# Minibinder design against a Cyanophyceae antitoxin

The target was an antitoxin from Cyanophyceae, or possibly one domain of it.

Target sequence: MSDTINATEARANFQELINRVEYQGDRIIIEQHGKAVVAMVGLEDVKRLEALEDAIDSELLRRAIAENDGFTTLEAIIQERENKSGDRKMPNTLTKPEMH

Starting binder: YRDLRRRIRRILEMLLVFEPIPLSAVRQARRLFREIGRELRRRYGIDVDDVVAEVLEELRAAQ

In silico complex, binder last:
Amino acid sequence: MSDTINATEARANFQELINRVEYQGDRIIIEQHGKAVVAMVGLEDVKRLEALEDAIDSELLRRAIAENDGFTTLEAIIQERENKSGDRKMPNTLTKPEMH
Amino acid sequence: YRDLRRRIRRILEMLLVFEPIPLSAVRQARRLFREIGRELRRRYGIDVDDVVAEVLEELRAAQ
Repeated sequence: MSDTINATEARANFQELINRVEYQGDRIIIEQHGKAVVAMVGLEDVKRLEALEDAIDSELLRRAIAENDGFTTLEAIIQERENKSGDRKMPNTLTKPEMH
Repeated sequence: YRDLRRRIRRILEMLLVFEPIPLSAVRQARRLFREIGRELRRRYGIDVDDVVAEVLEELRAAQ
């Protein structure tokens, strides 16, 4: 309720909104034409969201390993993608620059 | 755009932690890229396969 503001008032009070978000952890919903359209959230909330997305992706990859039906390598993955994008018959053995 | 590219890079990094890489993990990563790819196409008109190729080359070069 008190964390909802229309876009005109948000523009007029932008510094105060930054202070509320940064120092008090408020999450402020911005309305336009009576419709909620965006929210202002703190940087730590953004980092938390990204961490949750990464954790979900990681868990799905981990569960997939239980199927365990063979293996590949980074170089084979890259070569396979190049083959699909074109009908190549002469695989070039070019890898990343030569390591010393 | 950067949020989706960041997510693609993290998935590929997680995949490369395995050595050798399980094929089942590659299949799961492809499912995730399909989901991300719908959003890349819808928002930006970008083909996810191009982004994956770019990130794979960056990761290969970093090894």

All structures and binding effects described here were predicted by computation, and none was measured.

## 1. Asp49Glu

The binder replacement Asp49Glu was predicted to be neutral. In the binder's third helix, Asp49 formed a salt bridge with target Arg81 and hydrogen-bonded to it through the backbone. Glu49 kept both interactions, so the longer acid apparently did the same job. The starting design remained the template.

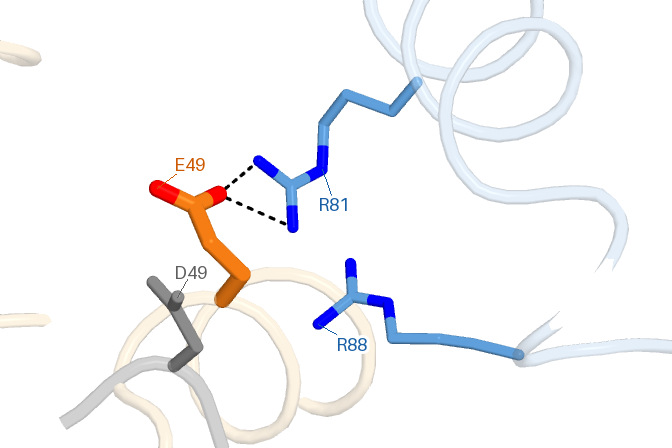
Asp49Glu near target Arg81 and Arg88, with the old side chain in gray, the new one in orange and target residues in blue. Dashes in these pictures mark polar contacts in a single prediction; the description keeps to bonds found in a majority of the models.

## 2. Arg7Leu

Arg7Leu ranked far worse than the template and was dropped. Arg7, in the binder's first helix, had formed a salt bridge with target Asp57, and the mutant could not be placed reliably on the target. Leucine has no charge to offer an aspartate, which suggested that this acidic stretch needed a basic partner.

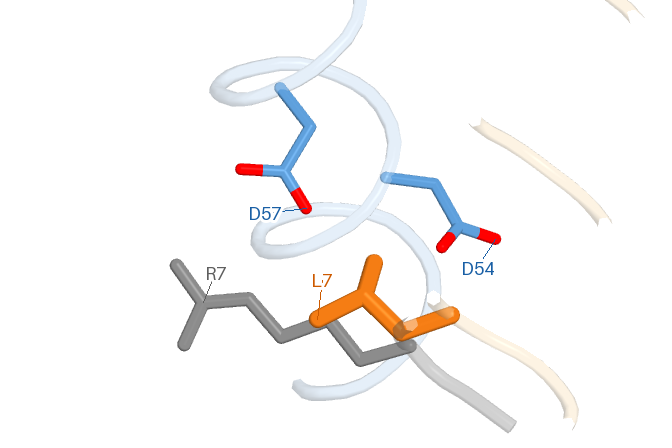
Arg7Leu with target Asp54 and Asp57.

## 3. Ile11Ala + Arg27Met

The mutant Ile11Ala + Arg27Met came out far behind in the prediction. Binder Ile11 had packed against target Asp57 from the first helix, while Arg27 in the second had formed salt bridges with target Glu67 and Asp69. The mutant's binding mode was uncertain. Either the lost bulk or the lost charge could have been responsible, and neither replacement was kept.

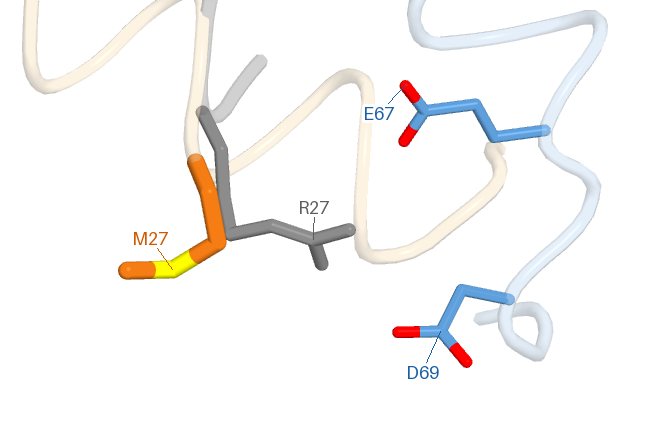
Arg27Met with target Glu67 and Asp69.

## 4. Ala25Leu

Ala25Leu was predicted to bind more tightly and became the template. In the binder's second helix, Ala25 had only grazed target Leu61, Ala64 and Ile65. Leu25 packed against Leu61 and Ile65, probably filling hydrophobic space that a methyl group left open.

Other contacts shifted too. Binder Pro22 traded target Ile65 for Asn68, Arg6 gained a hydrogen bond to the backbone of target Glu50, and Arg7 packed against target Asp57. Binder Ser24 lost its backbone hydrogen bond to target Asp69, and Arg27 lost its salt bridge with target Glu67.

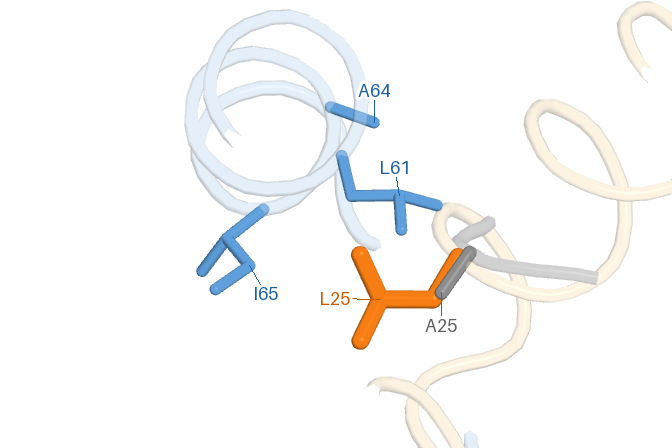
Ala25Leu with target Leu61, Ala64 and Ile65.

## 5. Pro22Ile + Gln28Phe

Pro22Ile + Gln28Phe was predicted to be strongly deleterious, and the template stayed as it was. Pro22, in the loop before the binder's second helix, had rested on target Asn68 and Phe71. Binder Gln28 had lain against target Leu60, Leu61 and Ala64. No trustworthy complex emerged. Removing the proline may have loosened the loop, or the aromatic ring may have crowded the target helix.

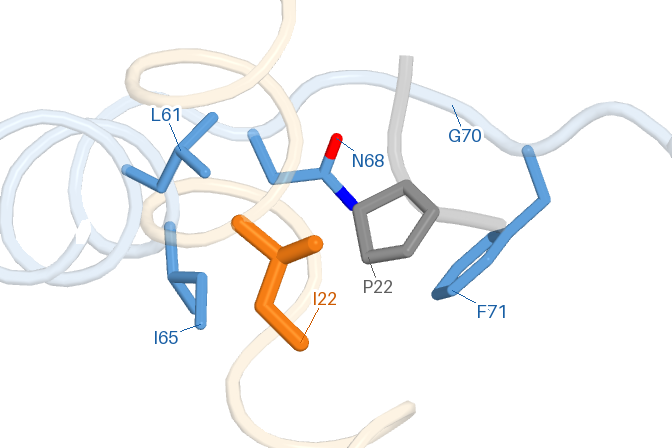
Pro22Ile, laid onto the earlier design's pose, with target Leu61, Ile65, Asn68, Gly70 and Phe71.

## 6. Pro22Val + Leu25Ile

With Pro22Val + Leu25Ile, the design ranked far worse and was set aside. The template used Pro22 against target Asn68 and Phe71, and Leu25 against target Leu61 and Ile65, whereas the mutant had no well-defined position. Both new residues were hydrophobic but branched at the beta carbon, so shape or backbone preference may have mattered. The shared loss of Pro22 in mutants 5 and 6 cast suspicion on that change without isolating it.

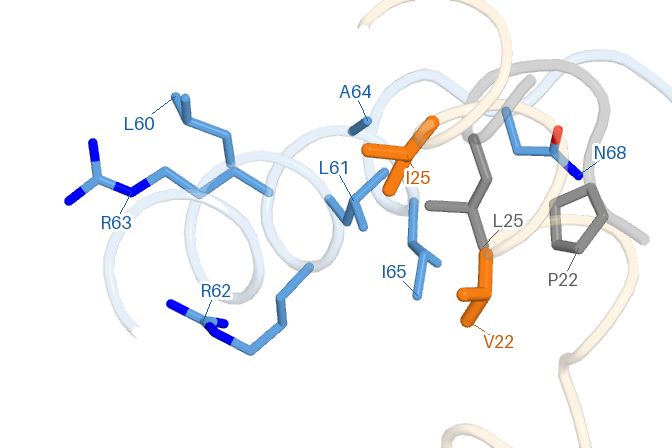
Pro22Val + Leu25Ile, laid onto the earlier design's pose, with target Leu60, Leu61, Arg62, Arg63, Ala64, Ile65 and Asn68.

## 7. Gln28Trp

Gln28Trp was predicted to bind much more weakly and was discarded. Binder Gln28 had packed against target Leu60, Leu61 and Ala64, a nonpolar surface that might seem to suit tryptophan. Yet the mutant did not dock convincingly. A large, rigid ring probably could not fit where the slender glutamine lay, which may also have contributed in mutant 5.

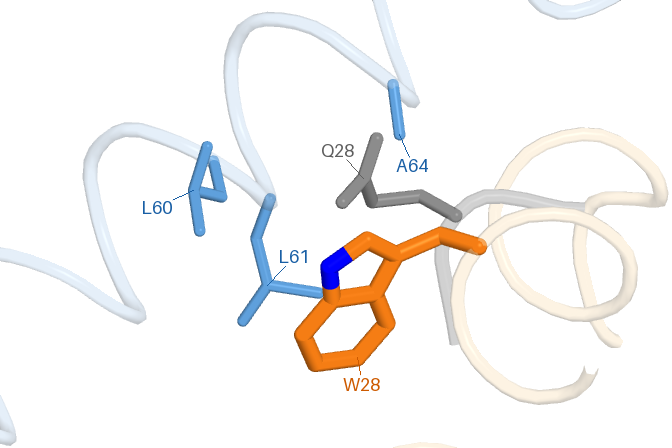
Gln28Trp with target Leu60, Leu61 and Ala64.

## 8. Ser24Met + Ala53Glu

The prediction put Ser24Met + Ala53Glu far behind the template, which was retained. Near the start of the binder's second helix, Ser24 had packed against target Ala64 and Asn68 and hydrogen-bonded to Asn68 and the Ala64 backbone. Ala53, in the third helix, had made only marginal contact with target Arg81. The mutant's placement was unresolved. Putting methionine in a snug site built around a hydroxyl was a plausible cause, although Glu53 was not tested separately.

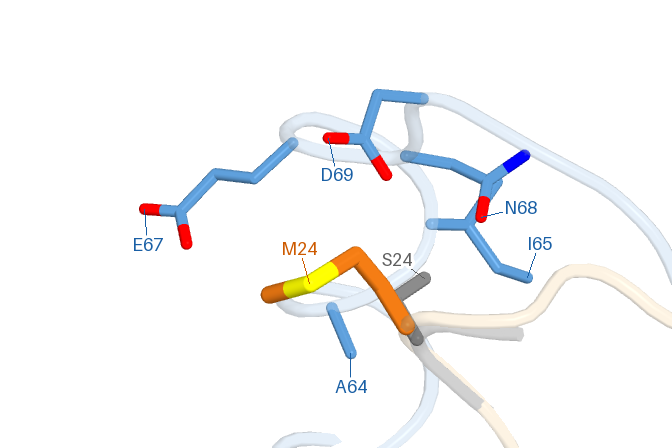
Ser24Met with target Ala64, Ile65, Glu67, Asn68 and Asp69.

## 9. Phe18Met + Asp49Tyr

Phe18Met + Asp49Tyr ranked much worse and was not carried forward. Binder loop residue Phe18 had packed on target Ile65, and in this template Asp49 held target Arg81 through a backbone hydrogen bond. The prediction gave no dependable arrangement of the two chains. Methionine may have covered Ile65 less well, and tyrosine removed a negative charge near Arg81, but the effects could not be separated.

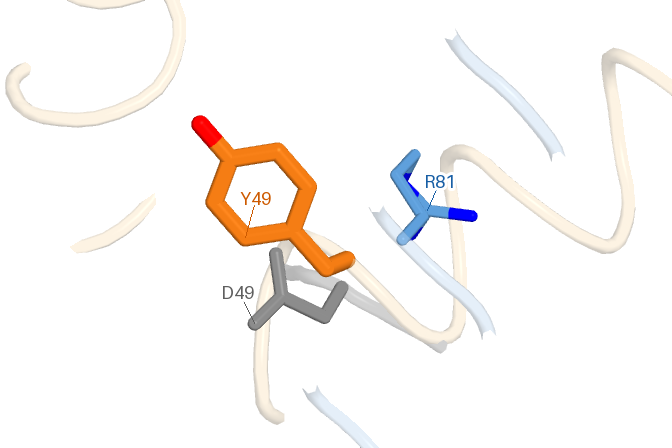
Asp49Tyr, laid onto the earlier design's pose, with target Arg81.

## 10. Leu15Ile + Asp49Glu

Leu15Ile + Asp49Glu came out ahead in the prediction and became the template. In the binder's first helix, Ile15 packed on target Leu61 as leucine had. Glu49 kept the backbone hydrogen bond to target Arg81 and added a salt bridge that Asp49 lacked in the preceding template. Binder Arg7 stopped packing against target Asp57. The salt bridge may have helped, but Asp49Glu alone had been neutral in the starting design, so the gain belonged to the pair.

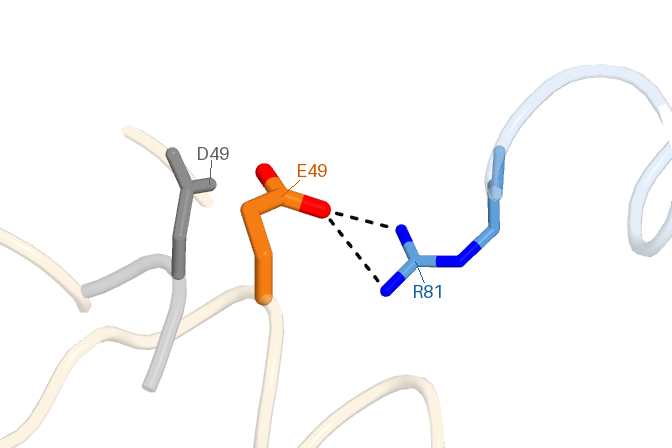
Asp49Glu with target Arg81.

## 11. Ile15Leu + Pro20Glu

Ile15Leu + Pro20Glu was predicted to be highly deleterious and was rejected. Binder residue 15 lost its steady contact with target Leu61, while Glu20 in the loop still packed on target Phe71 as proline had. Binder Ile11 moved from target Asp57 to Leu61, which Leu32 also reached. Binder Met14 lost its packing on target Ser58, and Ile21 its packing on target Thr72.

Earlier templates had tolerated Leu15, so a more flexible, charged residue beside Phe71 was a reasonable suspect, though an unproven one.

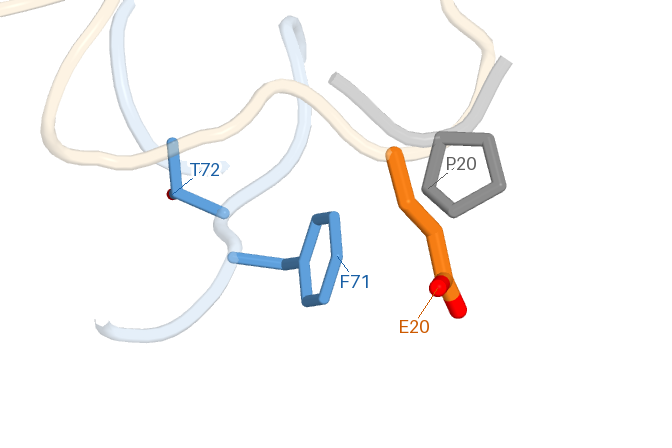
Pro20Glu with target Phe71 and Thr72.

## 12. Leu23Gly + Leu25Val

For Leu23Gly + Leu25Val, predicted binding was far weaker, and the template was unchanged. Binder Leu23 had packed against the target loop at Gly70, Phe71 and Thr72, with backbone hydrogen bonds to Asn68 and Gly70. Binder Leu25 had covered target Leu61 and Ile65. The mutant found no clear binding position. Both replacements removed hydrophobic bulk, and glycine may also have destabilized the start of the binder's second helix.

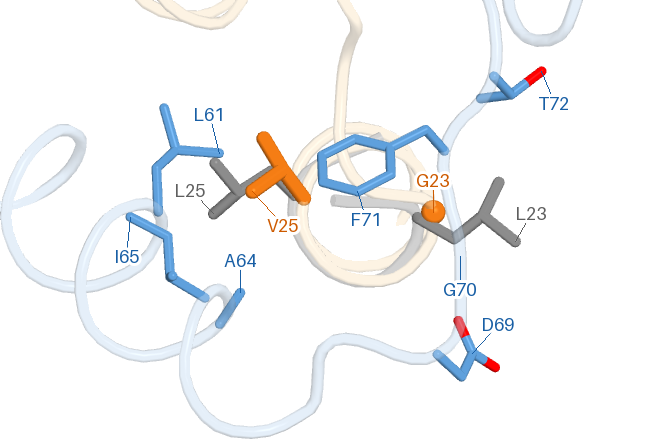
Leu23Gly + Leu25Val with target Leu61, Ala64, Ile65, Asp69, Gly70, Phe71 and Thr72.

## 13. Gln28Arg

Gln28Arg ranked about level with the template and was not adopted. Binder Arg28 still packed on target Leu61 and Ala64 but no longer on Leu60, and binder Leu32 lost contact with target Asp57. Like glutamine, arginine has a flexible, unbranched stem, which probably let it fit where tryptophan had not.

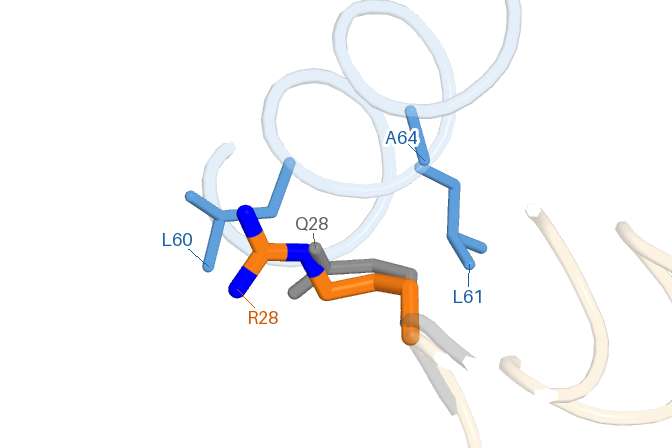
Gln28Arg with target Leu60, Leu61 and Ala64.

## 14. Arg30Gln

Arg30Gln made essentially no difference in the prediction, so the template kept its arginine. Arg30, in the binder's second helix, had sat close to the like charge of target Arg81. Gln30 made no steady target contact, and binder Arg7 regained its packing on target Asp57. Any repulsion between the arginines was apparently too small to matter.

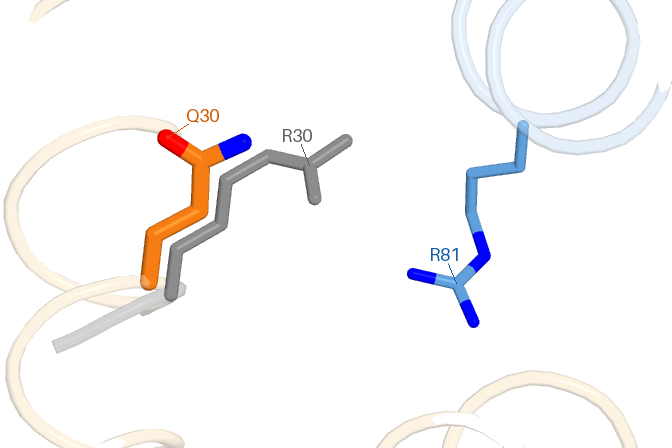
Arg30Gln with target Arg81.

## 15. Tyr1Pro

Tyr1Pro was predicted to be beneficial and was carried forward as the template. Neither residue at the binder's N-terminus touched the target consistently, and the only contact change was the loss of a salt bridge between binder Arg6 and target Glu53. The contacts did not explain the gain.

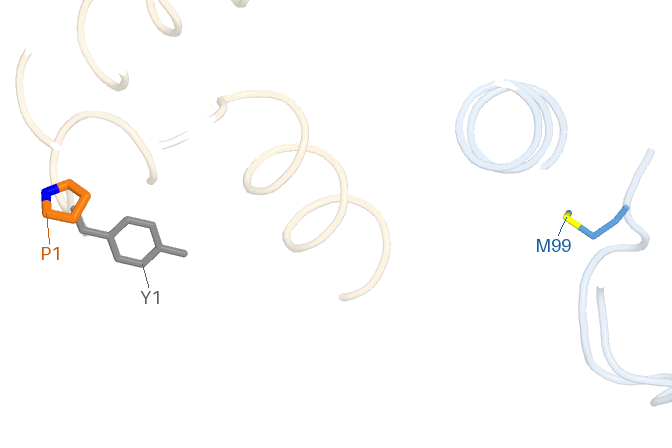
Tyr1Pro with target Met99.

## 16. Glu49Tyr

Glu49Tyr ranked worse and was not kept. Binder Glu49 had held target Arg81 through a salt bridge and a backbone hydrogen bond. Tyr49 lost both and instead packed on Thr95, Lys96 and Pro97 near the target's C-terminus. Binder Val52 also lost its packing on Arg81, and Ile21 its packing on target Thr73. The new contacts seemingly did not make up for releasing Arg81, which either acid at this position had engaged.

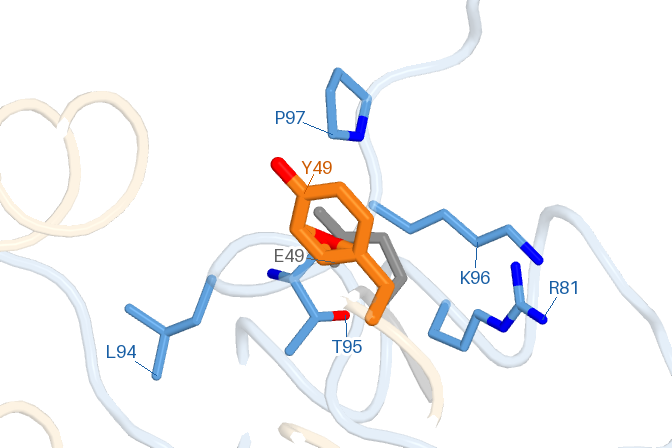
Glu49Tyr with target Arg81, Leu94, Thr95, Lys96 and Pro97.

## The final design and what the predictions favored

The best design was mutant 15, carrying Tyr1Pro + Leu15Ile + Ala25Leu + Asp49Glu. It ranked far better than the starting design, and its interface was predicted with confidence.

Final binder: PRDLRRRIRRILEMILVFEPIPLSLVRQARRLFREIGRELRRRYGIDVEDVVAEVLEELRAAQ

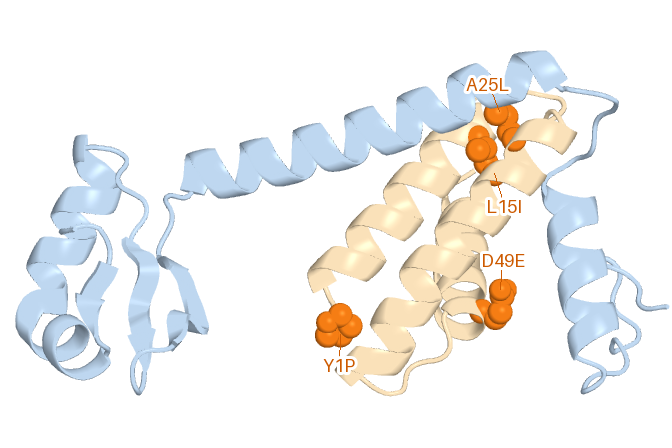
The whole final complex, with the target in pale blue, the binder in pale orange and the side chains that differ from the start as orange spheres.

The predictions favored basic residues opposite the target's acidic patches. Binder Arg6, Arg7 and Arg10 paired with target Glu50, Asp54 and Asp57, while binder Arg27 and Arg60 met target Asp69 and Glu75. Of these, only Arg7 was replaced alone, and leucine there was strongly disfavored. Opposite target Arg81, an acid at binder position 49 was preferred to tyrosine.

Target Leu61 and Ile65 called for fitted hydrophobic side chains, supplied by binder Met14, Ile15, Phe18 and Leu25. Leucine in place of alanine at position 25 gave the clearest gain traceable to a contact. Nearby, position 28 accepted flexible glutamine or arginine, but not tryptophan.

The target loop from Asn68 to Thr73 was held by binder Pro20, Ile21, Pro22, Leu23 and Ser24 through close packing and backbone hydrogen bonds. Every mutant that altered this segment ranked far worse, although each carried a second replacement. Overall, the predictions favored keeping its prolines, its hydrophobic side chains and the small polar Ser24, and avoiding large aromatics at position 28 or the loss of charge at positions 7 and 49.